A surface that mixes clusters of carboxylates with exposed hydrocarbon asks two things of a partner: it must compensate the charges from which it displaces water, and it must cover the nonpolar patches with side chains of a suitable shape. The target here, a predicted metal-binding and possibly nucleic acid-binding protein from Chthonomonadaceae, or perhaps one domain of it, presented such a surface to a 90-residue minibinder. Every structure described, like every gain, loss or tie in binding, was computed rather than measured.

Target sequence: MRLDISEIIREPGKSAHYTVHEPPLVDEDIECTDDIIGQLDFINTGDALLLRGSCDTCVMLPCSRCCTYYQQPVSLVIEEQFELRAISTGPRSLPHIVVVEEDESPIAGKLFDGNVFDLTEMLRQYILLNQPTQPLPPQHKDLCSLCHRRPEEALAELRSEQDIEPSGHPAFARLRELLEEQP

Starting binder sequence: GRHARIRRRIRRLKRRYIRRFLAGQKALRKAADAEVDRKVARHSGSHSSSRRRRRYYRLQANRAFAFLRRALLLQVLIQFLQAALQILRA

Backbone model:
Amino acid sequence: MRLDISEIIREPGKSAHYTVHEPPLVDEDIECTDDIIGQLDFINTGDALLLRGSCDTCVMLPCSRCCTYYQQPVSLVIEEQFELRAISTGPRSLPHIVVVEEDESPIAGKLFDGNVFDLTEMLRQYILLNQPTQPLPPQHKDLCSLCHRRPEEALAELRSEQDIEPSGHPAFARLRELLEEQP
Amino acid sequence: GRHARIRRRIRRLKRRYIRRFLAGQKALRKAADAEVDRKVARHSGSHSSSRRRRRYYRLQANRAFAFLRRALLLQVLIQFLQAALQILRA
């Protein structure tokens, strides 16, 4: 969703309320399972554009203990402020108001293309920032609600069933033998 | 005034460092995915053994990603604070 905010930024003191009801974001970095629902206010203070709001959604994340995907609720608190600047493109051109966003960076993720606000990109950035650093589904007595095991138990079972030596190379076995031969 | 201009510069830095963090996170995810693919490709075997091996490497890669993501977030935060302090001193 992209929003033309030209009318808001032209009039100091003008505000607008946007009810956010967007379809789930799905791309290579995010898998939302729910609509993104909330609210966003745009406020022109004269020299700045304020964005304030809140949204909620769910994303699929892999459990840090067993890698099984589960639905993780994500709550977004949106608070942004951008500079507004009057510019003229020539001696006969009328000045117009633009949103100032850093433009010398090669880094993708700008929120404005002229006076068009990219709501989808802002929501993407906030979702990515608000994901837990160690995703874990609800637990009961220290057991994973998905696999019902402790992390060490789940990993150990995968190793033994695949006949993989996780750091048990023959050289490590020889080191253990040498330690056992000591007096 | 001068104070308001400094605050605007710091807010622009915040946006820059958020974008830098997200770009770094994406690169970490791609590297983790490539590592899983590489490790699975090196071990030929039955179909069931290959799927279980992929899950094992995926678990290890996801744990490494979670750790490196936390480290990246801290590094970017420190860089942002250092840059913001330089603006405040000027």

On the binder's first helix, Arg8, Arg12, Arg15, Arg16 and Lys26 formed salt bridges with acidic target residues, while Leu22 lay against the target's Gln125, Leu128 and Leu129. On the second helix, Tyr56 and Leu59 met a region around target Leu155. This binder served as the first working design.

The model indicated that Tyr56Ile with Ala66Thr greatly weakened the interface. The binder's tyrosine had rested against target Leu155, Leu158, Arg159 and Ile164, and its alanine had grazed target Thr133; the variant could not be placed reliably at all. Both new residues branch at the beta carbon, which helices tend to disfavor, but neither mutation could be blamed alone. The pair was discarded.

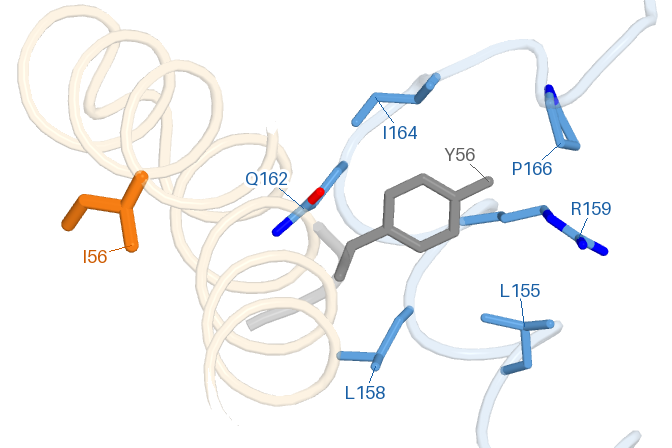
Tyr56Ile is overlaid on the earlier pose near target Leu155, Leu158, Arg159 and Ile164, with the old side chain gray, the new one orange and target residues blue. Throughout, dashed lines are the polar contacts of just the one model drawn; the discussion ignores those that don't recur across predictions.

The Arg19Phe form of the binder was predicted to grip the target far less tightly. From the first helix, Arg19 had lain along the target loop containing Ile107 and Gly109, whereas phenylalanine gave no dependable bound arrangement. A flexible side chain able to donate hydrogen bonds probably suited this loop better than a rigid, nonpolar ring. Arginine stayed.

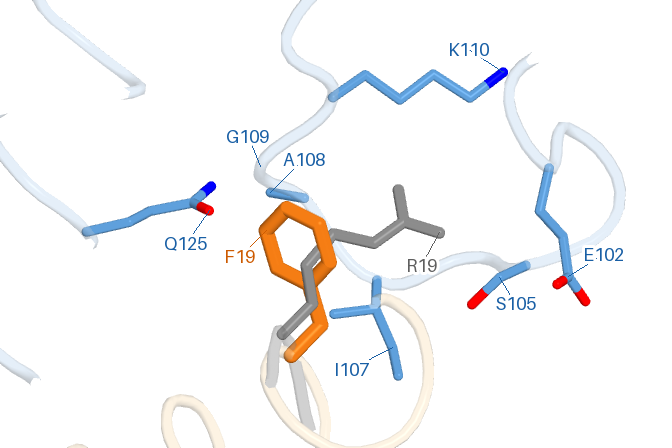
Arg19Phe is overlaid on the earlier pose beside target Glu102, Ile107, Ala108 and Gly109.

When Tyr56Trp was made, computed binding stayed about where it was. Tryptophan kept none of the tyrosine's contacts consistently, and binder Arg20 also came away from target Ile107. The contacts did not explain why this cost so little, although the result suggested that the tyrosine's exact packing was dispensable. The working design was unchanged.

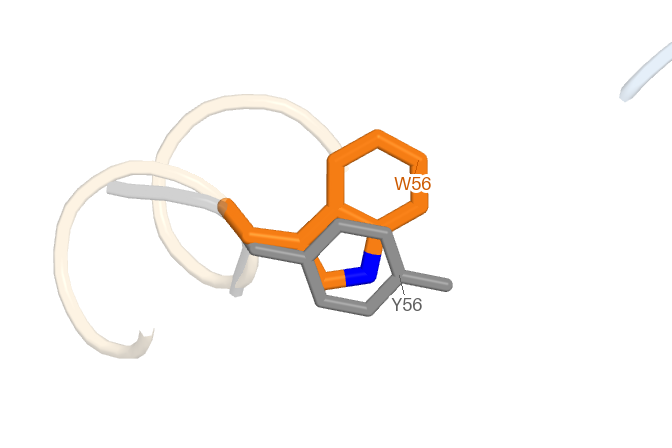
Tyr56Trp is shown with the old binder laid onto the new pose and no target residue near enough to draw.

The variant combining Ser49Gly and Ala66Tyr behaved in the model as an improved binder. On the second helix, position 49 only brushed target Gln162 before and after, but position 66 exchanged a marginal contact with target Thr133 for packing against Pro135. Elsewhere, binder Arg20 gained a salt bridge to target Glu104, binder Asn62 met target Pro62, and binder Arg63 hydrogen-bonded to the backbone of target Ser64, while binder Leu22 lost target Leu129. Aromatic faces sit well against proline rings, making the tyrosine a plausible contributor, though it was never tested alone. Both mutations entered the working design.

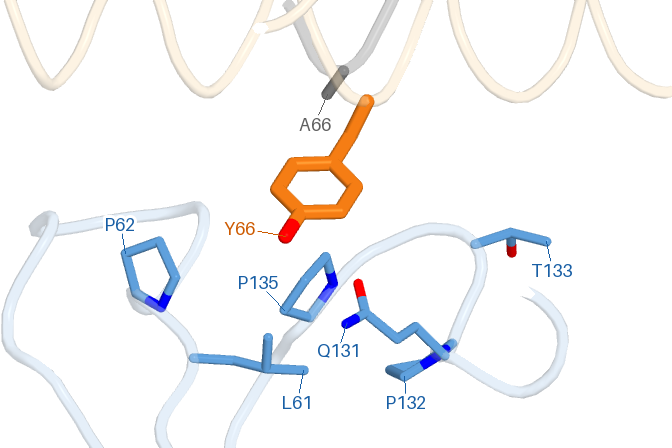
Ala66Tyr is shown among target Leu61, Pro62, Thr133 and Pro135.

Where Phe67Leu was introduced, predicted affinity was essentially preserved. The phenylalanine, on the second helix, had touched target Phe172, and the smaller leucine found no lasting partner. That aromatic contact apparently contributed little, but removing it brought no advantage, and phenylalanine was retained.

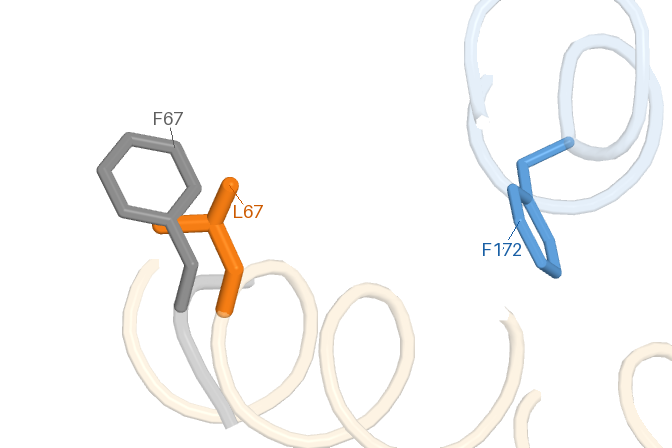
Phe67Leu is shown beside target Phe172.

Against the working design, Arg16Asn with Lys39Asn was expected to lose heavily on binding. Binder Arg16 had lain against target Glu102 and Glu104, forming a salt bridge with the former, while Lys39, farther along the first helix, had scarcely reached target Glu165. No credible complex emerged for the variant. Putting a short, neutral amide opposite an acidic loop was the likelier cause, though the mutations were not separated. Neither was kept.

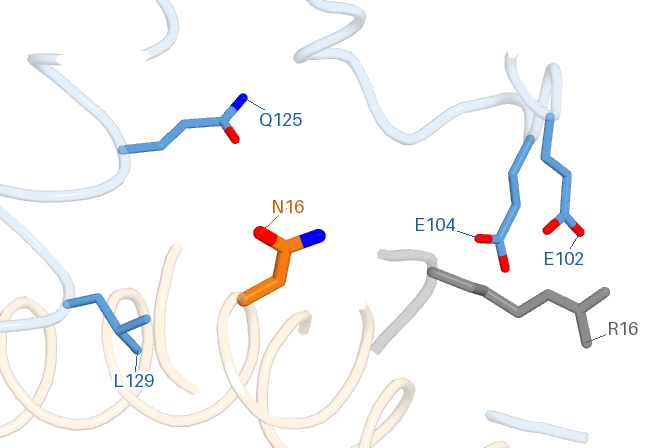
Arg16Asn is overlaid on the earlier pose with target Glu102, Glu104, Gln125 and Leu129.

According to the model, Asn62His left the interface about as strong as before. Histidine preserved the asparagine's contact with target Pro62 and added hydrogen bonds to that residue's backbone and to target Ser64. Binder Tyr66 also bonded to target Gln131 and binder Leu59 met target Leu155, while binder Arg19 lost its packing against target Gly109. The new hydrogen bonds may have done little more than replace those made with water. The mutation was not adopted.

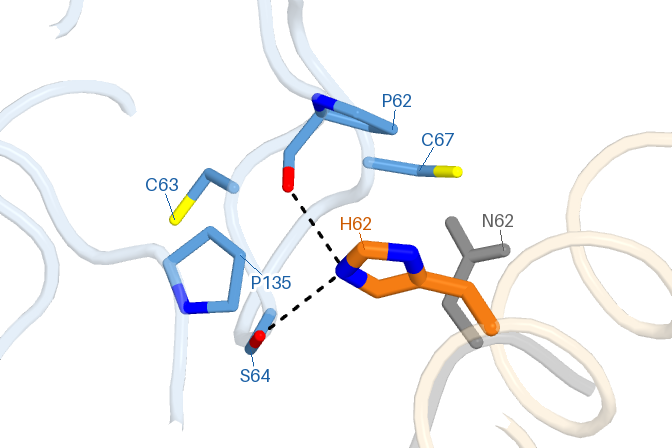
Asn62His is shown near target Pro62, Cys63 and Ser64.

The Arg52Tyr form was computed to hold the target about as tightly as the working design. On the second helix, Arg52 had made salt bridges with target Glu157 and Glu161 and a backbone hydrogen bond with target Gln162; tyrosine merely skimmed this region. Ion pairs open to water often yield little net energy, which could explain the tolerance. Arginine remained.

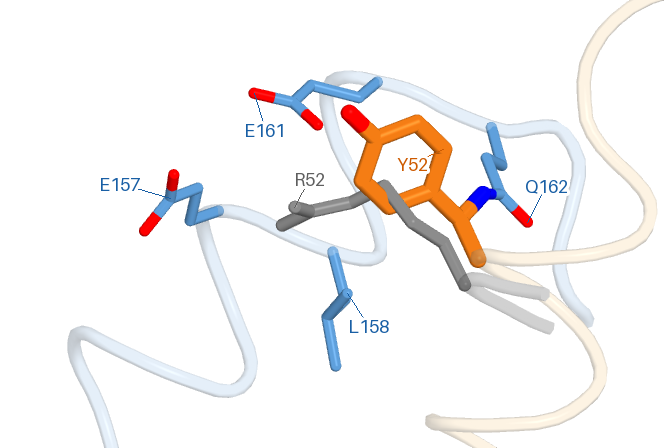
Arg52Tyr is shown with target Glu157, Leu158, Glu161 and Gln162.

When Gln25Pro was made, predicted binding fell sharply. The glutamine had been only at the edge of contact with target Leu128, yet the variant had no trustworthy placement. Proline lacks the amide hydrogen needed within a helix, so it probably distorted the stretch carrying binder Leu22 and Lys26. It was rejected.

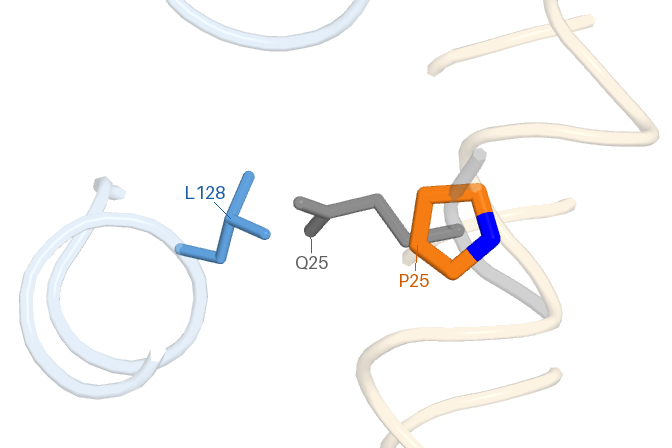
Gln25Pro is shown beside target Leu128.

The variant carrying Arg29Asn and Leu59Met was modelled as a badly compromised binder. On the first helix, Asn29 hydrogen-bonded to target Glu28 and Asp29, where arginine had hardly made contact. On the second, methionine gave up the leucine's packing against target Arg65 and Cys67. The binder shifted, acquiring some contacts but losing the salt bridges from its Arg20 and Lys26 to target Glu104 and Glu28, respectively, and the contact of its Leu22 with target Leu128. The new interactions evidently did not compensate, and either mutation could have been responsible. Both were dropped.

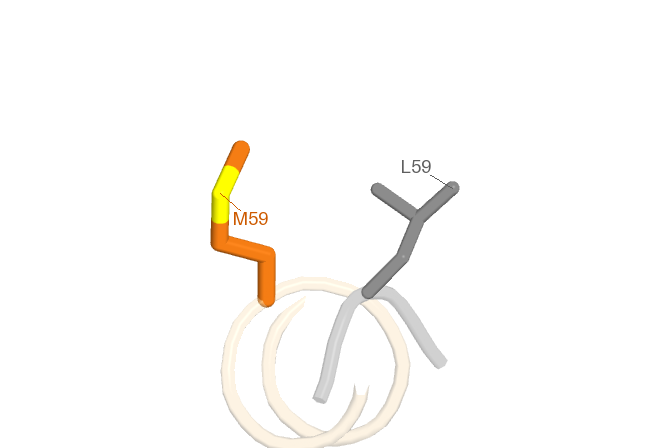
Leu59Met is shown with the old binder laid onto the new pose and no target residue within drawing distance.

Where Leu22Ser was introduced, computed affinity dropped steeply. Leucine had nestled against Gln125 and Leu128 on a target helix; serine instead hydrogen-bonded to target Asp29, with the binder in a different orientation. A small hydroxyl group cannot cover a nonpolar patch, and the leucine appeared to help locate the first helix. It was retained.

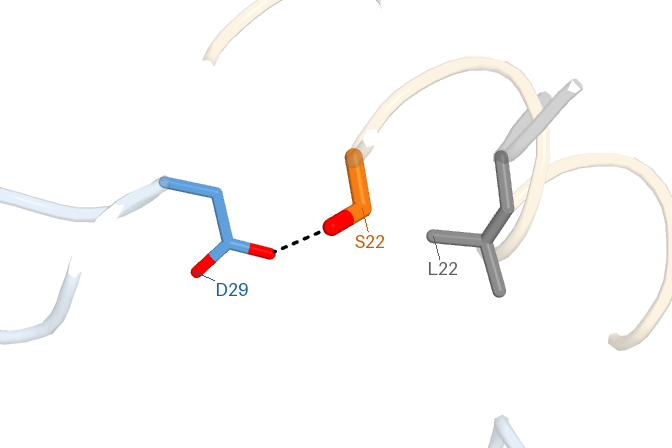
Leu22Ser is shown near target Asp29, with the old binder laid onto the new pose.

Against the working design, Arg52Met roughly tied on predicted binding. Methionine surrendered the salt bridges to target Glu157 and Glu161 and leaned on target Gln162, while binder Leu59 and Arg63 gained packing against target Leu155. Together with the tyrosine variant, this suggested that position 52 did not require a charge. The working design stood.

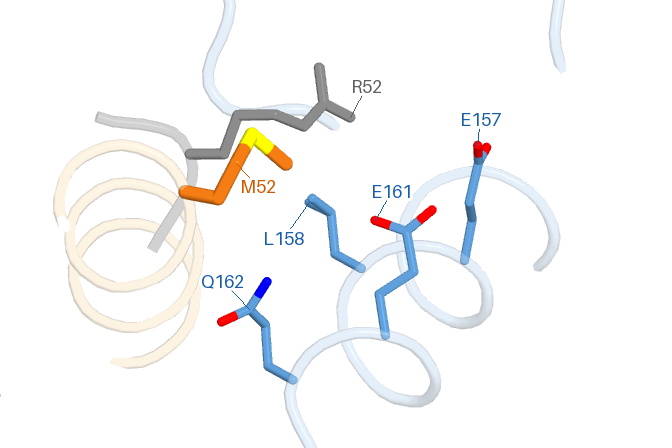
Arg52Met is shown with target Glu157, Leu158, Glu161 and Gln162.

The model had Leu22Phe with Tyr56Ser weakening the interface severely. Phenylalanine still covered target Gln125 and Leu128 and reached Leu129, but serine made no persistent contact in place of the tyrosine. The binder moved, and despite fresh contacts elsewhere, its Arg20 and Lys26 lost salt bridges to target Glu104 and Asp29. A need for aromatic bulk at position 56 would fit the isoleucine, tryptophan and serine variants alike, but the larger ring at position 22 might also have displaced the binder. Neither mutation was carried forward.

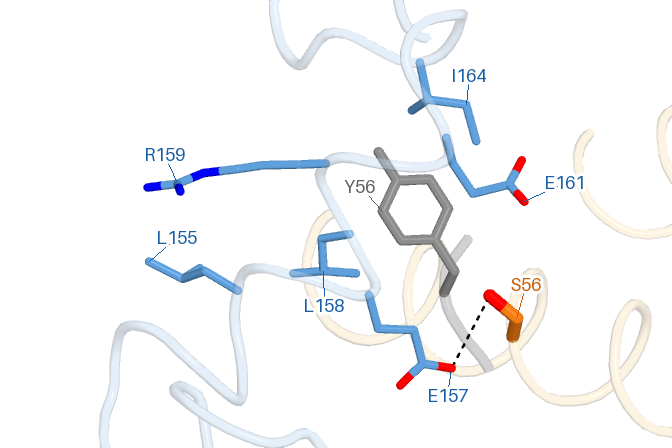
Tyr56Ser is shown among target Leu155, Leu158, Arg159 and Ile164.

The Glu35Asp form was predicted to grip much more loosely. This first-helix glutamate had only grazed target Pro170, yet shortening it by one methylene left no reliable binding mode. The contacts did not account for the loss, although aspartate's poorer helix propensity may have contributed. Glutamate stayed.

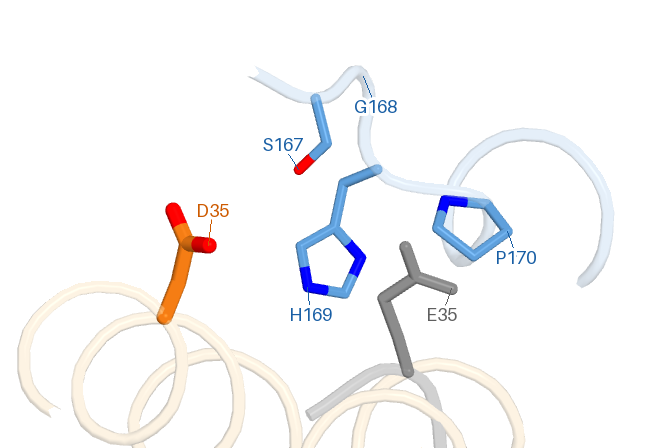
Glu35Asp is overlaid on the earlier pose near target Ser167, Gly168, His169 and Pro170.

When Lys14Arg was made, modelled binding went up. The first-helix lysine had barely reached target Glu79, whereas arginine hydrogen-bonded to that residue's backbone and formed a salt bridge with target Glu80. Binder Tyr56 gained target Gln162, while binder Arg16 and Arg20 lost their contacts with target Glu104. Since the charge was unchanged, the benefit probably came from the reach of the guanidinium group and its ability to engage several acceptors at once. Arg14 joined the working design.

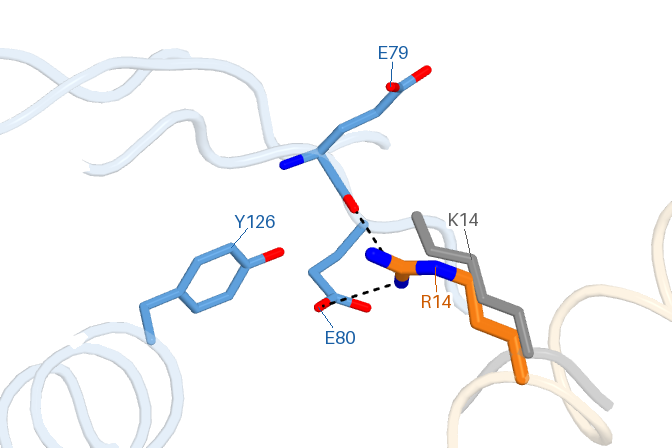
Lys14Arg is shown with target Glu79, Glu80 and Tyr126.

Variant Arg11Trp behaved as a stronger binder in the prediction. One helical turn from binder Arg14, Arg11 had paired with target Glu79 and rested on target Gln81. Tryptophan forfeited the salt bridge but lay along the target strand across Glu79, Glu80 and Gln81. Binder Arg14 gained a hydrogen bond to target Tyr126, and binder Arg16 and Arg20 recovered target Glu104, although binder Arg55 and Tyr56 lost packing against target Leu158 and Arg159, respectively. Even polar residues offer methylene groups and flat peptide units, and covering these with an indole may have been worth more than the ion pair. Trp11 was carried forward.

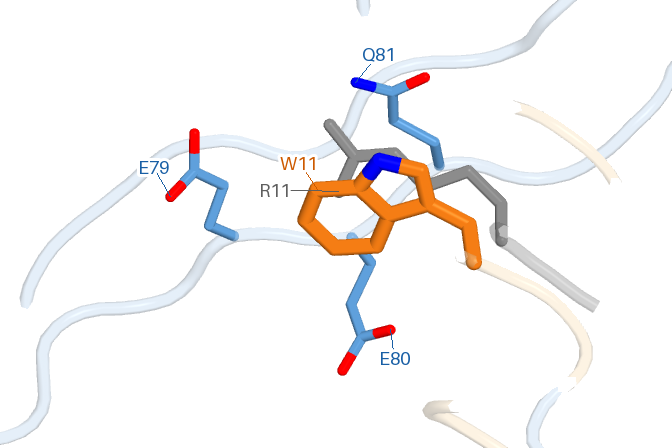
Arg11Trp is shown beside target Glu79, Glu80 and Gln81.

Where Leu68Arg was introduced, expected affinity held roughly steady. The second-helix leucine had contacted target Leu175, and arginine settled on no partner. Binder Gln60 lost its packing against target His169, while binder Tyr56 regained target Arg159. As at position 67, the hydrophobic contact seemed of little net value. Leucine remained in the working design.

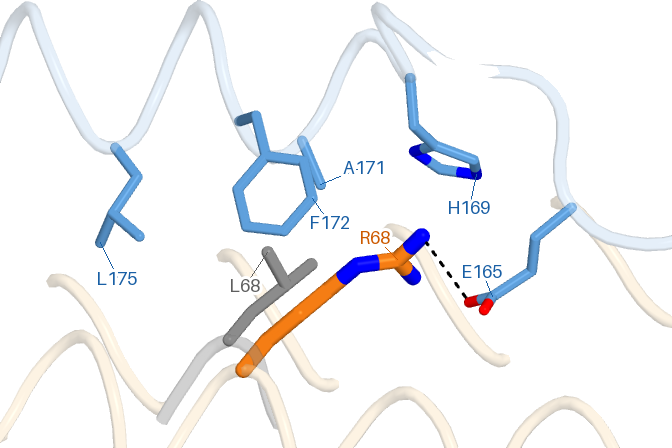
Leu68Arg is shown near target His169, Phe172 and Leu175.

Against the working design, Gln25Leu with Phe67Met came out about level in computed binding. Leucine turned the glutamine's slight contact with target Leu128 into packing, and methionine reached target Phe172, which the phenylalanine no longer held steadily. Binder Tyr56 and Leu59 gained target Arg159 and Arg65, but binder Leu22 and Gln75 lost target Leu129 and Leu179, so gains and losses may have cancelled. The tolerance of leucine at position 25 supported a backbone explanation for the effect of proline there. Neither mutation was kept.

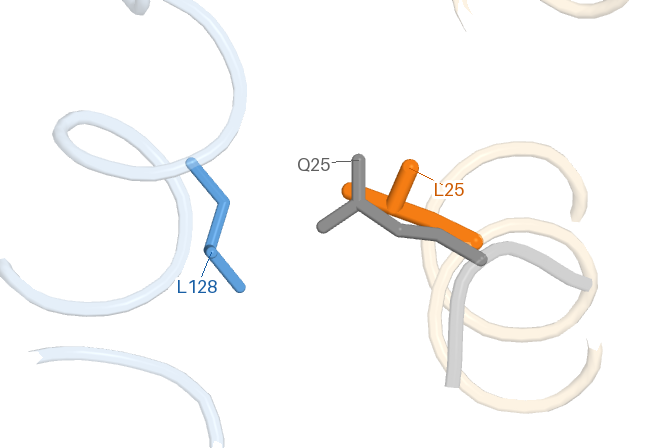
Gln25Leu is shown beside target Leu128.

The best design overall carried Arg11Trp, Lys14Arg, Ser49Gly and Ala66Tyr. It was predicted to bind far better than the starting binder, and its interface was modelled with confidence.

Final binder sequence: GRHARIRRRIWRLRRRYIRRFLAGQKALRKAADAEVDRKVARHSGSHSGSRRRRRYYRLQANRAFYFLRRALLLQVLIQFLQAALQILRA

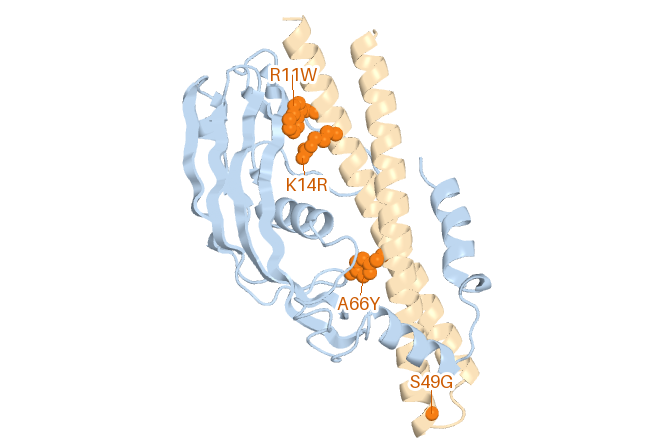
The final complex is shown with the target pale blue, the binder pale orange and the side chains that differ from the start as orange spheres.

The predictions favored a first helix that combined arginines with well-placed nonpolar bulk. Tryptophan at binder position 11 covered the target strand from Glu79 to Gln81, arginine at 14 engaged target Glu80 and Tyr126, and leucine at 22 sat on target Gln125, Leu128 and Leu129. Binder Arg16 paired with target Glu102 and Glu104, while binder Arg19 hydrogen-bonded to the backbone of target Glu102, Ile107 and Ala108. The binder's Arg8, Arg12, Arg15, Arg20 and Lys26 supplied further salt bridges, although they were never varied. On the second helix, the predictions favored tyrosine at 66 against target Pro135, introduced together with glycine at 49, and were consistent with a preference for a large aromatic residue at 56 and leucine at 59. Binder positions 52, 62, 67 and 68 accepted the replacements tried without clear benefit.

The same predictions argued against phenylalanine at binder position 19, serine at 22, and residues poorly suited to a helix, namely proline at 25 and aspartate at 35. Less directly, because the evidence came from paired mutations, they discouraged removing the charge at 16 or the ring at 56. Additional contacts alone were no assurance of stronger predicted binding, and the variants that made them by moving the binder from its established position fared much worse.